Side-chain changes in a nanobody against a UPF0033 domain protein

The starting design is a 124-residue nanobody (VHH), modelled against a largely helical surface of a UPF0033 domain-containing protein from Desulfuromonadia. Nothing here is measured: every structure and every outcome is a computed prediction.

Target sequence: MSSSQCKTIDLRGQICPSTLLTALREVNSLKMELKTGDCSLLFLSDNRNSVTHISDAVGSMGYQVTVVKEEDYYRIVVCRQG

Starting design: QVQLVESGGGMVQPGGSLRLSCAASGFTSGMNIMSWVRRAPGKGPEWVSTISSSGRVTSYADSVKGRFTISRDNAKNTLYLQMNSLKPEDTALYYCTALTIEKDGDEYDVEVYWGQGTQVTVSS

Computed backbone of the complex, before any changes:
């Protein structure tokens, strides 16, 4: 993993619980970068239900989660909460 | 070790109802997000419904929305799926699955567990 400010994971076409498992494992793998604020993590999803559960779970892990609706998919931005 | 045992499947006519249960054991302290996934004959897995650890957040596949209700009783460690207005296309093997999230120091351990499934058959 590079020291980039952002990583993008495309979850479109996946179903639960695979989407949620993938999202949580990616958040955990980047915990150092997220905790320091060096990086934000971006998920792409075409499923509102996955967005809801990812947001709830990742928020419960102590991260700030922002959801942006695009025309036919969602962007889920995960970053450090202060 | 987490174990998930489904029950409540059976044969029912179209329009009927069934309630599935999933008895969970072995959960440690931490978050456990639970789902129902079904597999119809000749088809791949289809997600049905998910419920958050507290039970406050629920979601449903469009194909079951309005007919199925997911719930959980955390005192009994049991997940439920109330299925109403059943249709032949609901015929499938229904799996209970749990995604556990446990804090280990400053990291999270994330694991997924599956039951063996319970058969639901809606006769046409």
């Amino acid at each position: 993993m590079s020291s980039s400010q952002c990583k993008t994971i495309d979850l479109r076409g996946q179903i639960c619980p695979s989407t949620l498992l993938t999202a949580l494992r990616e958040v955990n793998s980047l915990k150092m970068e997220l905790k320091t604020g060096d990086c934000s993590l971006l998920f792409l999803s075409d499923n509102r239900n996955s967005v809801t559960h990812i947001s709830d779970a990742v928020g419960s892990m102590g991260y700030q989660v922002t959801v942006v609706k695009e025309e036919d998919y969602y962007r889920i931005v995960v970053c450090r909460q202060g | 070790q987490v174990q998930l045992v489904e029950s409540g499947g059976g044969m029912v006519q179209p329009g009927g109802s069934l309630r599935l249960s999933c008895a969970a054991s072995g959960f440690t302290s931490g978050m456990n997000i639970m789902s129902w996934v079904r597999r119809a004959p000749g088809k791949g897995p289809e997600w049905v419904s998910t419920i958050s650890s507290s039970g406050r957040v629920t979601s449903y596949a469009d194909s079951v929305k309005g007919r199925f209700t997911i719930s959980r009783d955390n005192a009994k460690n049991t997940l439920y799926l109330q299925m109403n207005s059943l249709k032949p296309e609901d015929t499938a093997l229904y799996y209970c699955t749990a995604l556990t999230i446990e804090k280990d120091g400053d990291e999270y351990d994330v694991e997924v567990y599956w039951g063996q499934g319970t058969q639901v058959t809606v006769s046409s």

Residues are numbered sequentially along each chain, not by an antibody scheme. The binder's CDR3 lays Leu99, Ile101, Val110 and Val112 over a hydrophobic patch formed by target Leu20, Leu21 and Leu24. In CDR2, Thr50, Val57 and Ser59 gather around target His53, while Met31 of CDR1 rests on target Ser60. The framework also takes part, with Trp47 against target Cys16 and Asn49. Each variant is made from the best design so far, called the baseline, and compared with it.

1. Is the variant with S52V and I101R predicted to be a better binder than the baseline? Result: No, it is a poorer one in the prediction. In the baseline, binder Ser52 grazes target His53 and Asp56, and Ile101 leans on target Leu24. The variant has no reliable modelled placement, so its contacts cannot explain the drop, and neither change can be blamed alone.

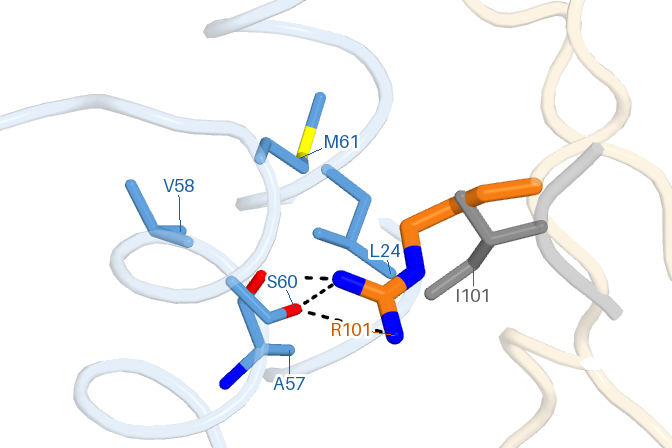
Close-up of I101R near target Leu24, Ala57 and Met61, with the old side chain gray, the new one orange and target residues blue. Only one of the repeated predictions is pictured each time, with dashes for its possible hydrogen bonds; the text counts only contacts that most of the models share.

2. Is T50F likely to improve, impair or maintain binding? Result: It likely impairs predicted binding. The small Thr50 of CDR2 sits against target His53, and with phenylalanine there the complex cannot be modelled with confidence. An aromatic ring may need more room than this site offers.

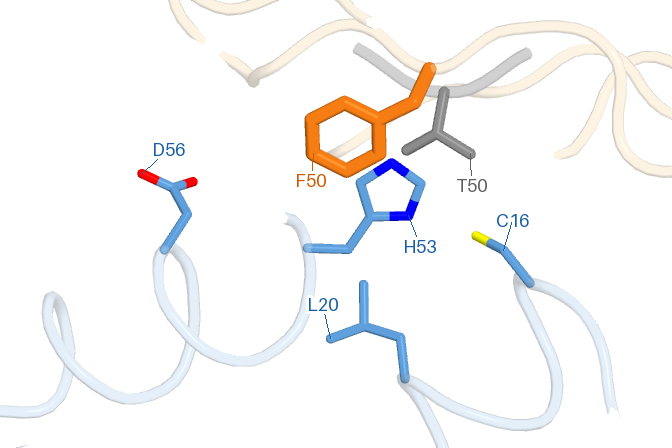
T50F shown with target Cys16, Leu20, His53 and Asp56.

3. Should V110K give tighter, looser or the same binding? Result: Looser, as modelled. Binder Val110 touches target Leu21 and Leu24, and its backbone hydrogen-bonds to target Arg25. The lysine variant finds no dependable position. A positive charge probably fits badly between exposed leucines and an arginine.

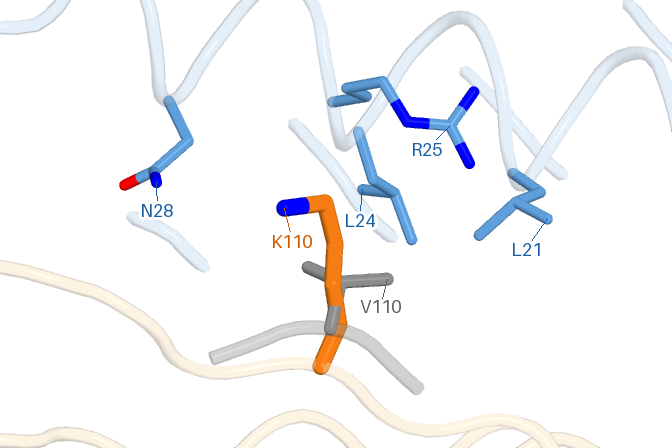
V110K beside target Leu21, Leu24, Arg25 and Asn28.

4. Would S59L leave binding unaffected? Result: No, binding is predicted to drop. Ser59 of CDR2 lies against target Asn49 and hydrogen-bonds to target His53. Leucine is bulkier and lacks the hydroxyl, either of which could explain the loss, though the variant's placement is too uncertain to tell.

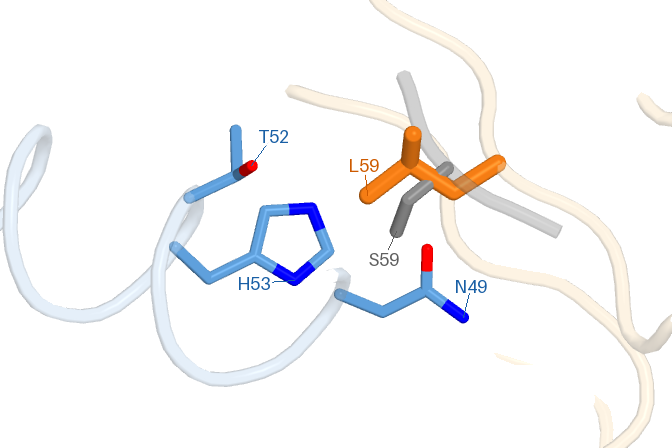
S59L with target Asn49, Thr52 and His53.

5. What does V110I do to affinity? Result: It raises predicted affinity. Binder Val110 contacts target Leu21 and Leu24, whereas isoleucine lies along Leu24, Arg25 and Asn28 and keeps the backbone hydrogen bond to Arg25. The extra carbon seems to extend its reach along the helix while preserving a branched, nonpolar shape. V110I joins the baseline.

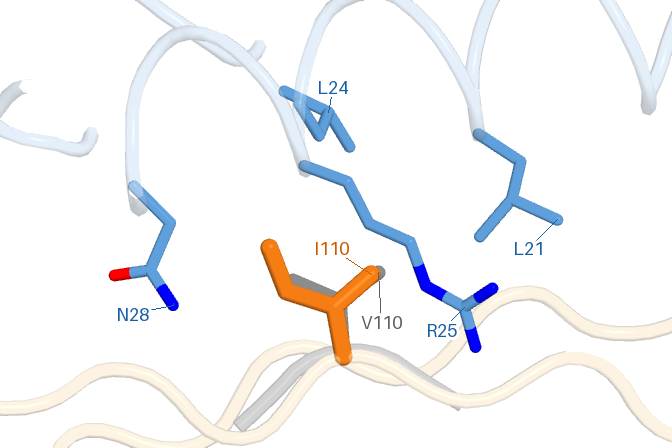
V110I beside target Leu21, Leu24, Arg25 and Asn28.

6. Is the I101V variant expected to bind better than the baseline? Result: Yes, it is the better predicted binder. Ile101 of CDR3 presses on target Leu24, while valine only brushes Leu24 and Met61. Elsewhere, binder Met31 gains contact with target Ala57, and binder Thr97 and Trp114 lose theirs with target Pro17. These contacts do not clearly explain the gain, though a smaller residue may let the loop settle more comfortably. I101V is carried forward.

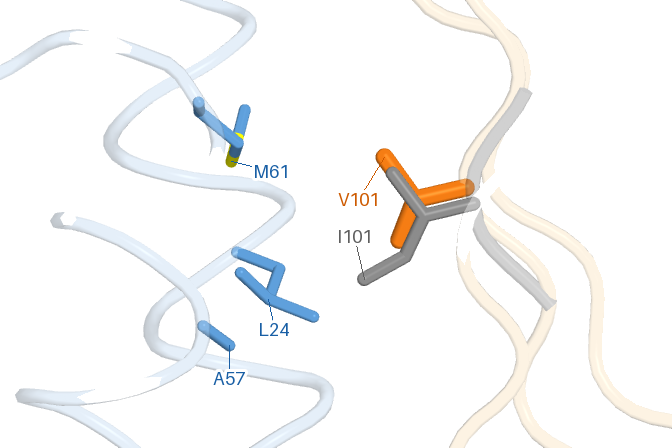
I101V near target Leu24, Ala57 and Met61.

7. Is V112Q likely to improve, impair or maintain binding? Result: It likely improves computed binding. At this CDR3 position, valine and glutamine both rest on target Leu21, while binder Leu99 loses contact with target Leu24 in the variant. The contacts offer no clear reason for the improvement. Glutamine may suit a partly exposed site, with its carbons against the leucine and its amide in water. V112Q enters the baseline.

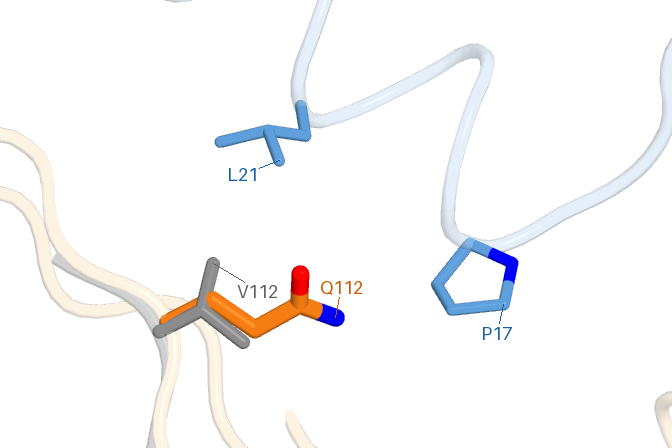
V112Q with target Pro17 and Leu21.

8. Should T50L give tighter, looser or the same binding? Result: Looser, by prediction. Leucine keeps the threonine's contact with target His53 and also reaches Cys16, and binder Trp47 now meets target Pro17. However, the backbone of binder Ile110 loses its hydrogen bond to target Arg25. Added bulk in CDR2 may shift the binder at the expense of CDR3.

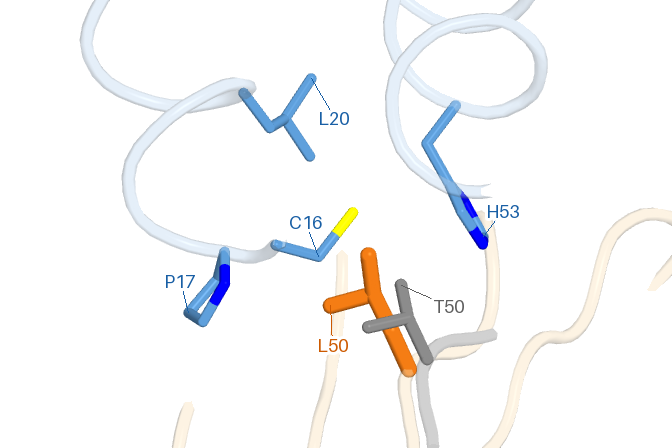
T50L among target Cys16, Pro17, Leu20 and His53.

9. Would M31Y leave binding unaffected? Result: No, predicted binding drops sharply. Met31 of CDR1 sits against target Ala57 and Ser60. Tyrosine keeps those contacts and adds a hydrogen bond to target Asp56, so the contacts do not account for the loss. A rigid ring may be hard to accommodate here, even with a partner for its hydroxyl.

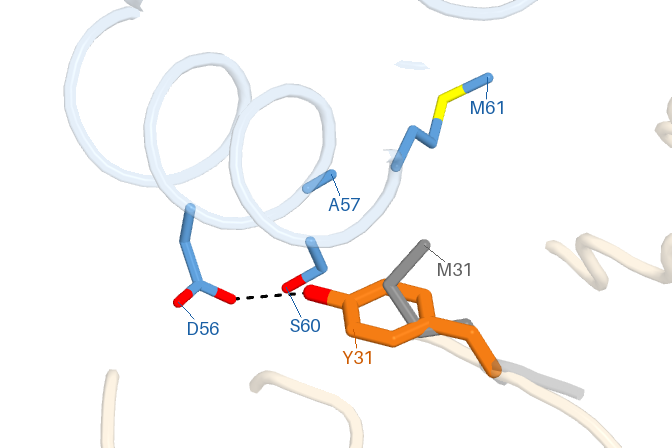
M31Y near target Asp56, Ala57, Ser60 and Met61.

10. What does S35L do to affinity? Result: It leaves predicted affinity about unchanged. Ser35 of CDR1 only skims target Pro17, whereas leucine sits firmly against it, and binder Val101 gains closer contact with target Leu24. The added nonpolar contact brings no evident benefit, and the baseline keeps serine.

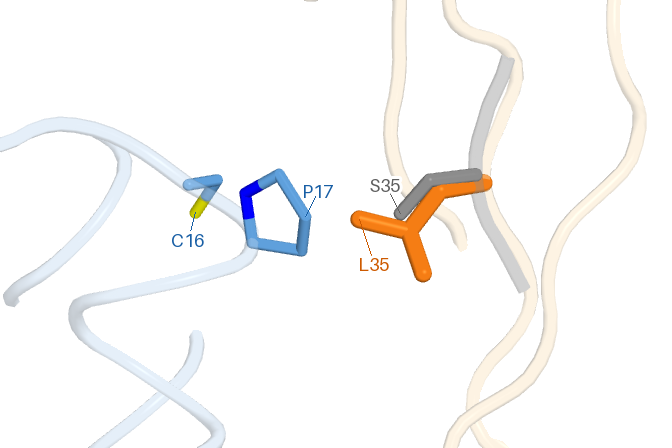
S35L beside target Cys16 and Pro17.

11. Is the variant with L99I and V101D predicted to be a better binder than the baseline? Result: Yes, it is modelled as the better binder. In CDR3, Ile99 covers target Leu20 and Leu21 as leucine does, while Asp101 gives up valine's contact with target Met61 and has no lasting partner. Binder Glu111 gains a salt bridge with target Arg25. Binder Met31 moves from target Ala57 and Ser60 to Leu24, and binder Tyr108 loses its hydrogen bond to the target Met61 backbone. The gain may come from this rearrangement, but neither change can take sole credit. Both are carried forward.

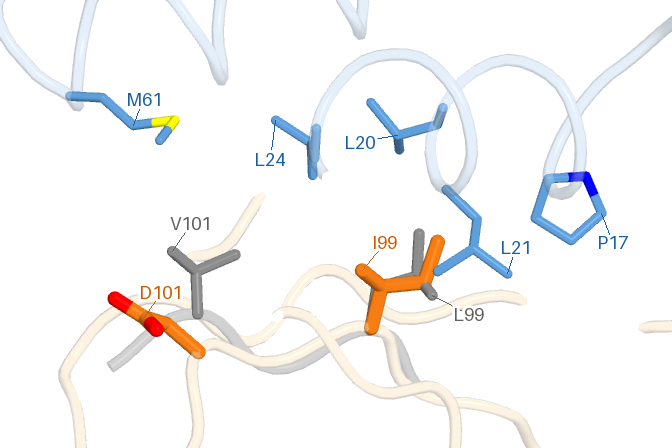
L99I and V101D with target Pro17, Leu20, Leu21, Leu24 and Met61.

12. Are S35K and I110L together likely to improve, impair or maintain binding? Result: They are predicted to impair it severely. In the baseline, binder Ser35 lightly touches target Pro17, and Ile110 lies along target Leu24, Arg25 and Asn28. No trustworthy arrangement emerges for the variant. Lysine could bury a charge near the proline, or leucine's different branching could fit the helix poorly, but the effects cannot be separated.

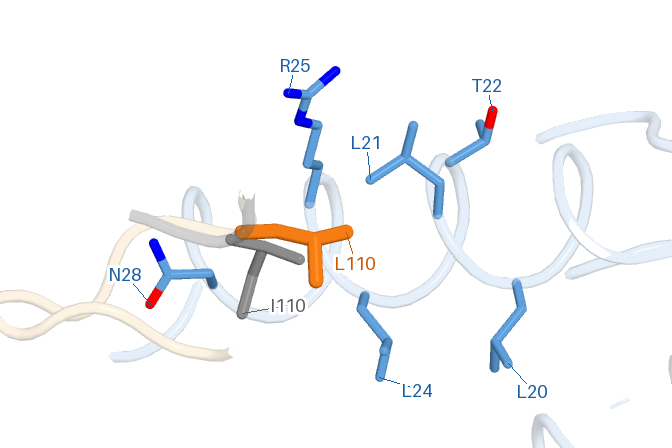
I110L, laid onto the baseline's pose, near target Leu21, Leu24, Arg25 and Asn28.

13. Should E107G give tighter, looser or the same binding? Result: About the same, as computed. Glu107 of CDR3 has no persistent target contact in the baseline, and glycine merely grazes target Lys31. The side chain appears to contribute little, and the change is not kept.

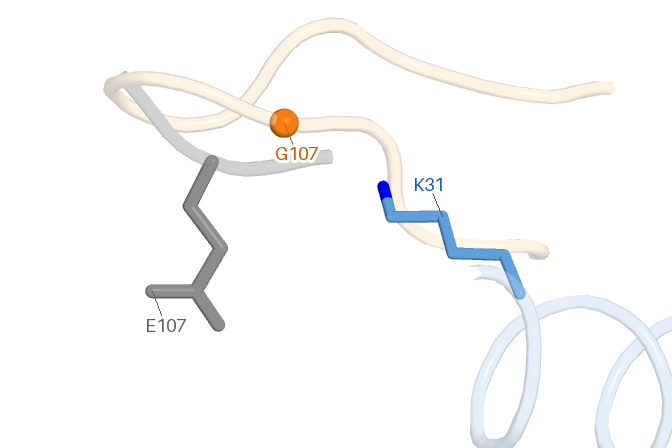
E107G with target Lys31.

14. Would M31I leave binding unaffected? Result: Yes, predicted binding is essentially unaffected. Binder Met31 now rests on target Leu24. Isoleucine holds that contact and adds target Met61, while binder Glu107 forms a salt bridge with target Lys31. The position seems to tolerate another aliphatic residue, but the new contacts give no clear advantage, so methionine stays.

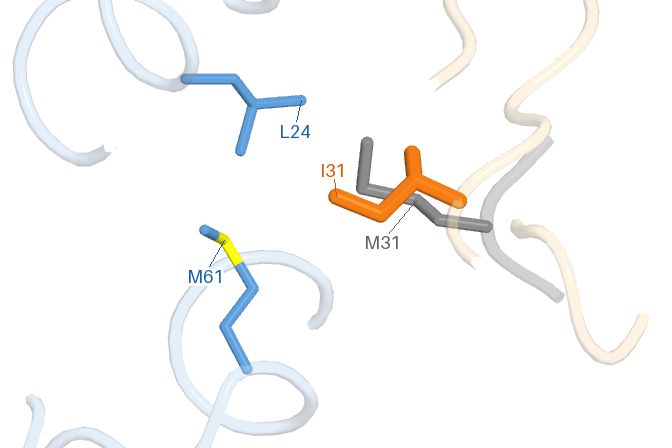
M31I near target Leu24 and Met61.

15. What does E111W do to affinity? Result: It leaves expected affinity roughly unchanged. Glu111 of CDR3 forms a salt bridge with target Arg25, which tryptophan only brushes. The charge pair may be worth little on balance, as is common where water competes for both partners. The baseline keeps glutamate.

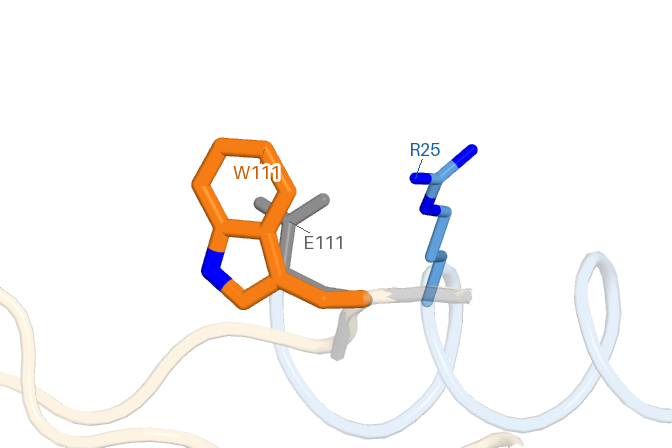
E111W beside target Arg25.

16. Is the I99R variant expected to bind better than the baseline? Result: No, it is predicted to be a far poorer binder. Binder Ile99 nestles against target Leu20 and Leu21, and with arginine the binder cannot be placed with any certainty. A long, charged side chain probably pays heavily for leaving water to enter this hydrophobic patch.

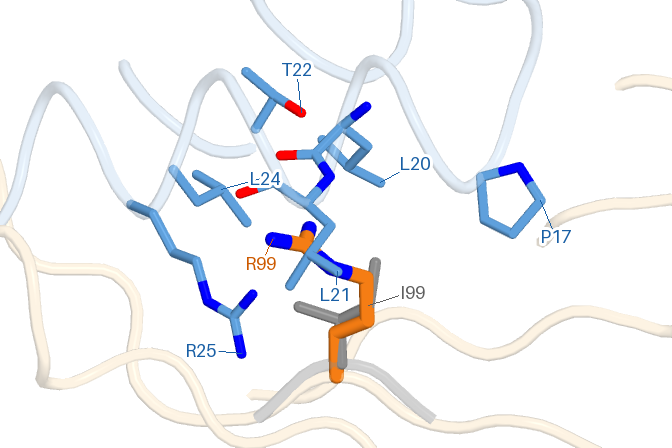
I99R, laid onto the baseline's pose, near target Pro17, Leu20, Leu21 and Leu24.

17. Should T50S with I99L give tighter, looser or the same binding? Result: Much looser, in the prediction. Binder Ser50 still meets target His53, and Leu99 still covers target Leu20 and Leu21, but binder Gln112 loses contact with Leu21. That hardly explains so large a drop. Both changes remove branching next to the backbone, which may matter for fit, though neither is tested alone here. The baseline stands.

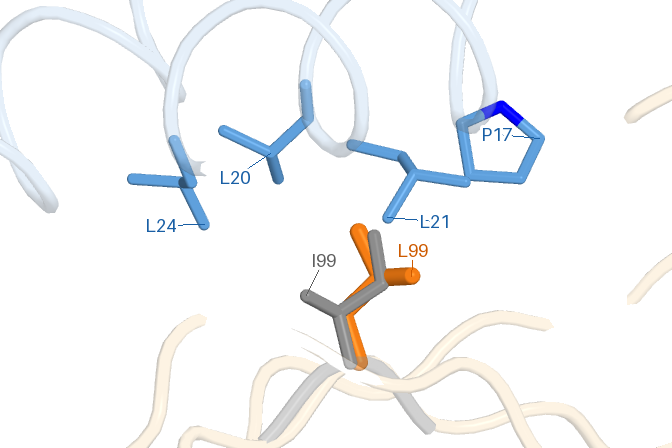
I99L with target Pro17, Leu20, Leu21 and Leu24.

The best design overall is variant 11, which carries L99I, V110I, V112Q and, by way of valine, I101D. It ranks far above the starting design in predicted binding, and its interface is modelled with confidence.

Final design: QVQLVESGGGMVQPGGSLRLSCAASGFTSGMNIMSWVRRAPGKGPEWVSTISSSGRVTSYADSVKGRFTISRDNAKNTLYLQMNSLKPEDTALYYCTAITDEKDGDEYDIEQYWGQGTQVTVSS

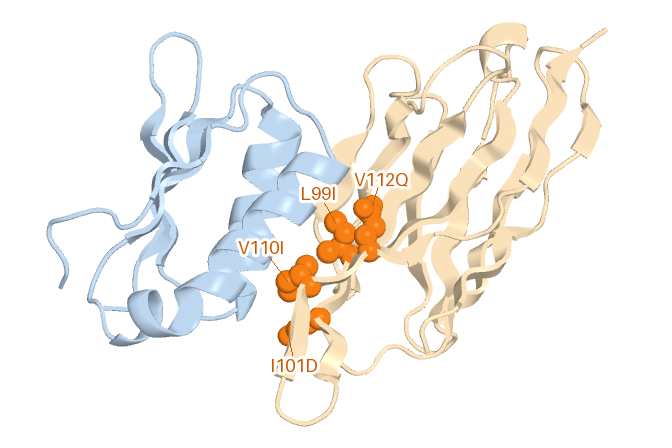
The whole final complex, with the target pale blue, the binder pale orange and the side chains that differ from the start as orange spheres.

The predictions favor a binder that covers the target's Leu20, Leu21 and Leu24 with well-fitted aliphatic side chains. Binder Ile99 and Ile110 are central, supported by Ile33 and by methionine or isoleucine at position 31. The backbone of Ile110 also hydrogen-bonds to target Arg25. Nearby binder positions can be less hydrophobic: glutamine is preferred to valine at 112, and position 101 does well with valine or, alongside Ile99, aspartate.

Around target His53, the predictions favor keeping the binder's small, hydroxyl-bearing Thr50 and Ser59, with Val57 alongside. Framework Trp47 and Val37 cover the target loop at Cys16 and Pro17, although no variant tests them. The binder's glutamates at 107 and 111 each appear replaceable.

The predictions argue against a positive charge at binder position 99 or 110, bulky hydrophobic residues at 50 or 59, and tyrosine at 31. They also disfavor the pairs S52V with I101R, S35K with I110L, and T50S with I99L. On this surface, the size and shape of a side chain appear to matter more than simply adding contacts.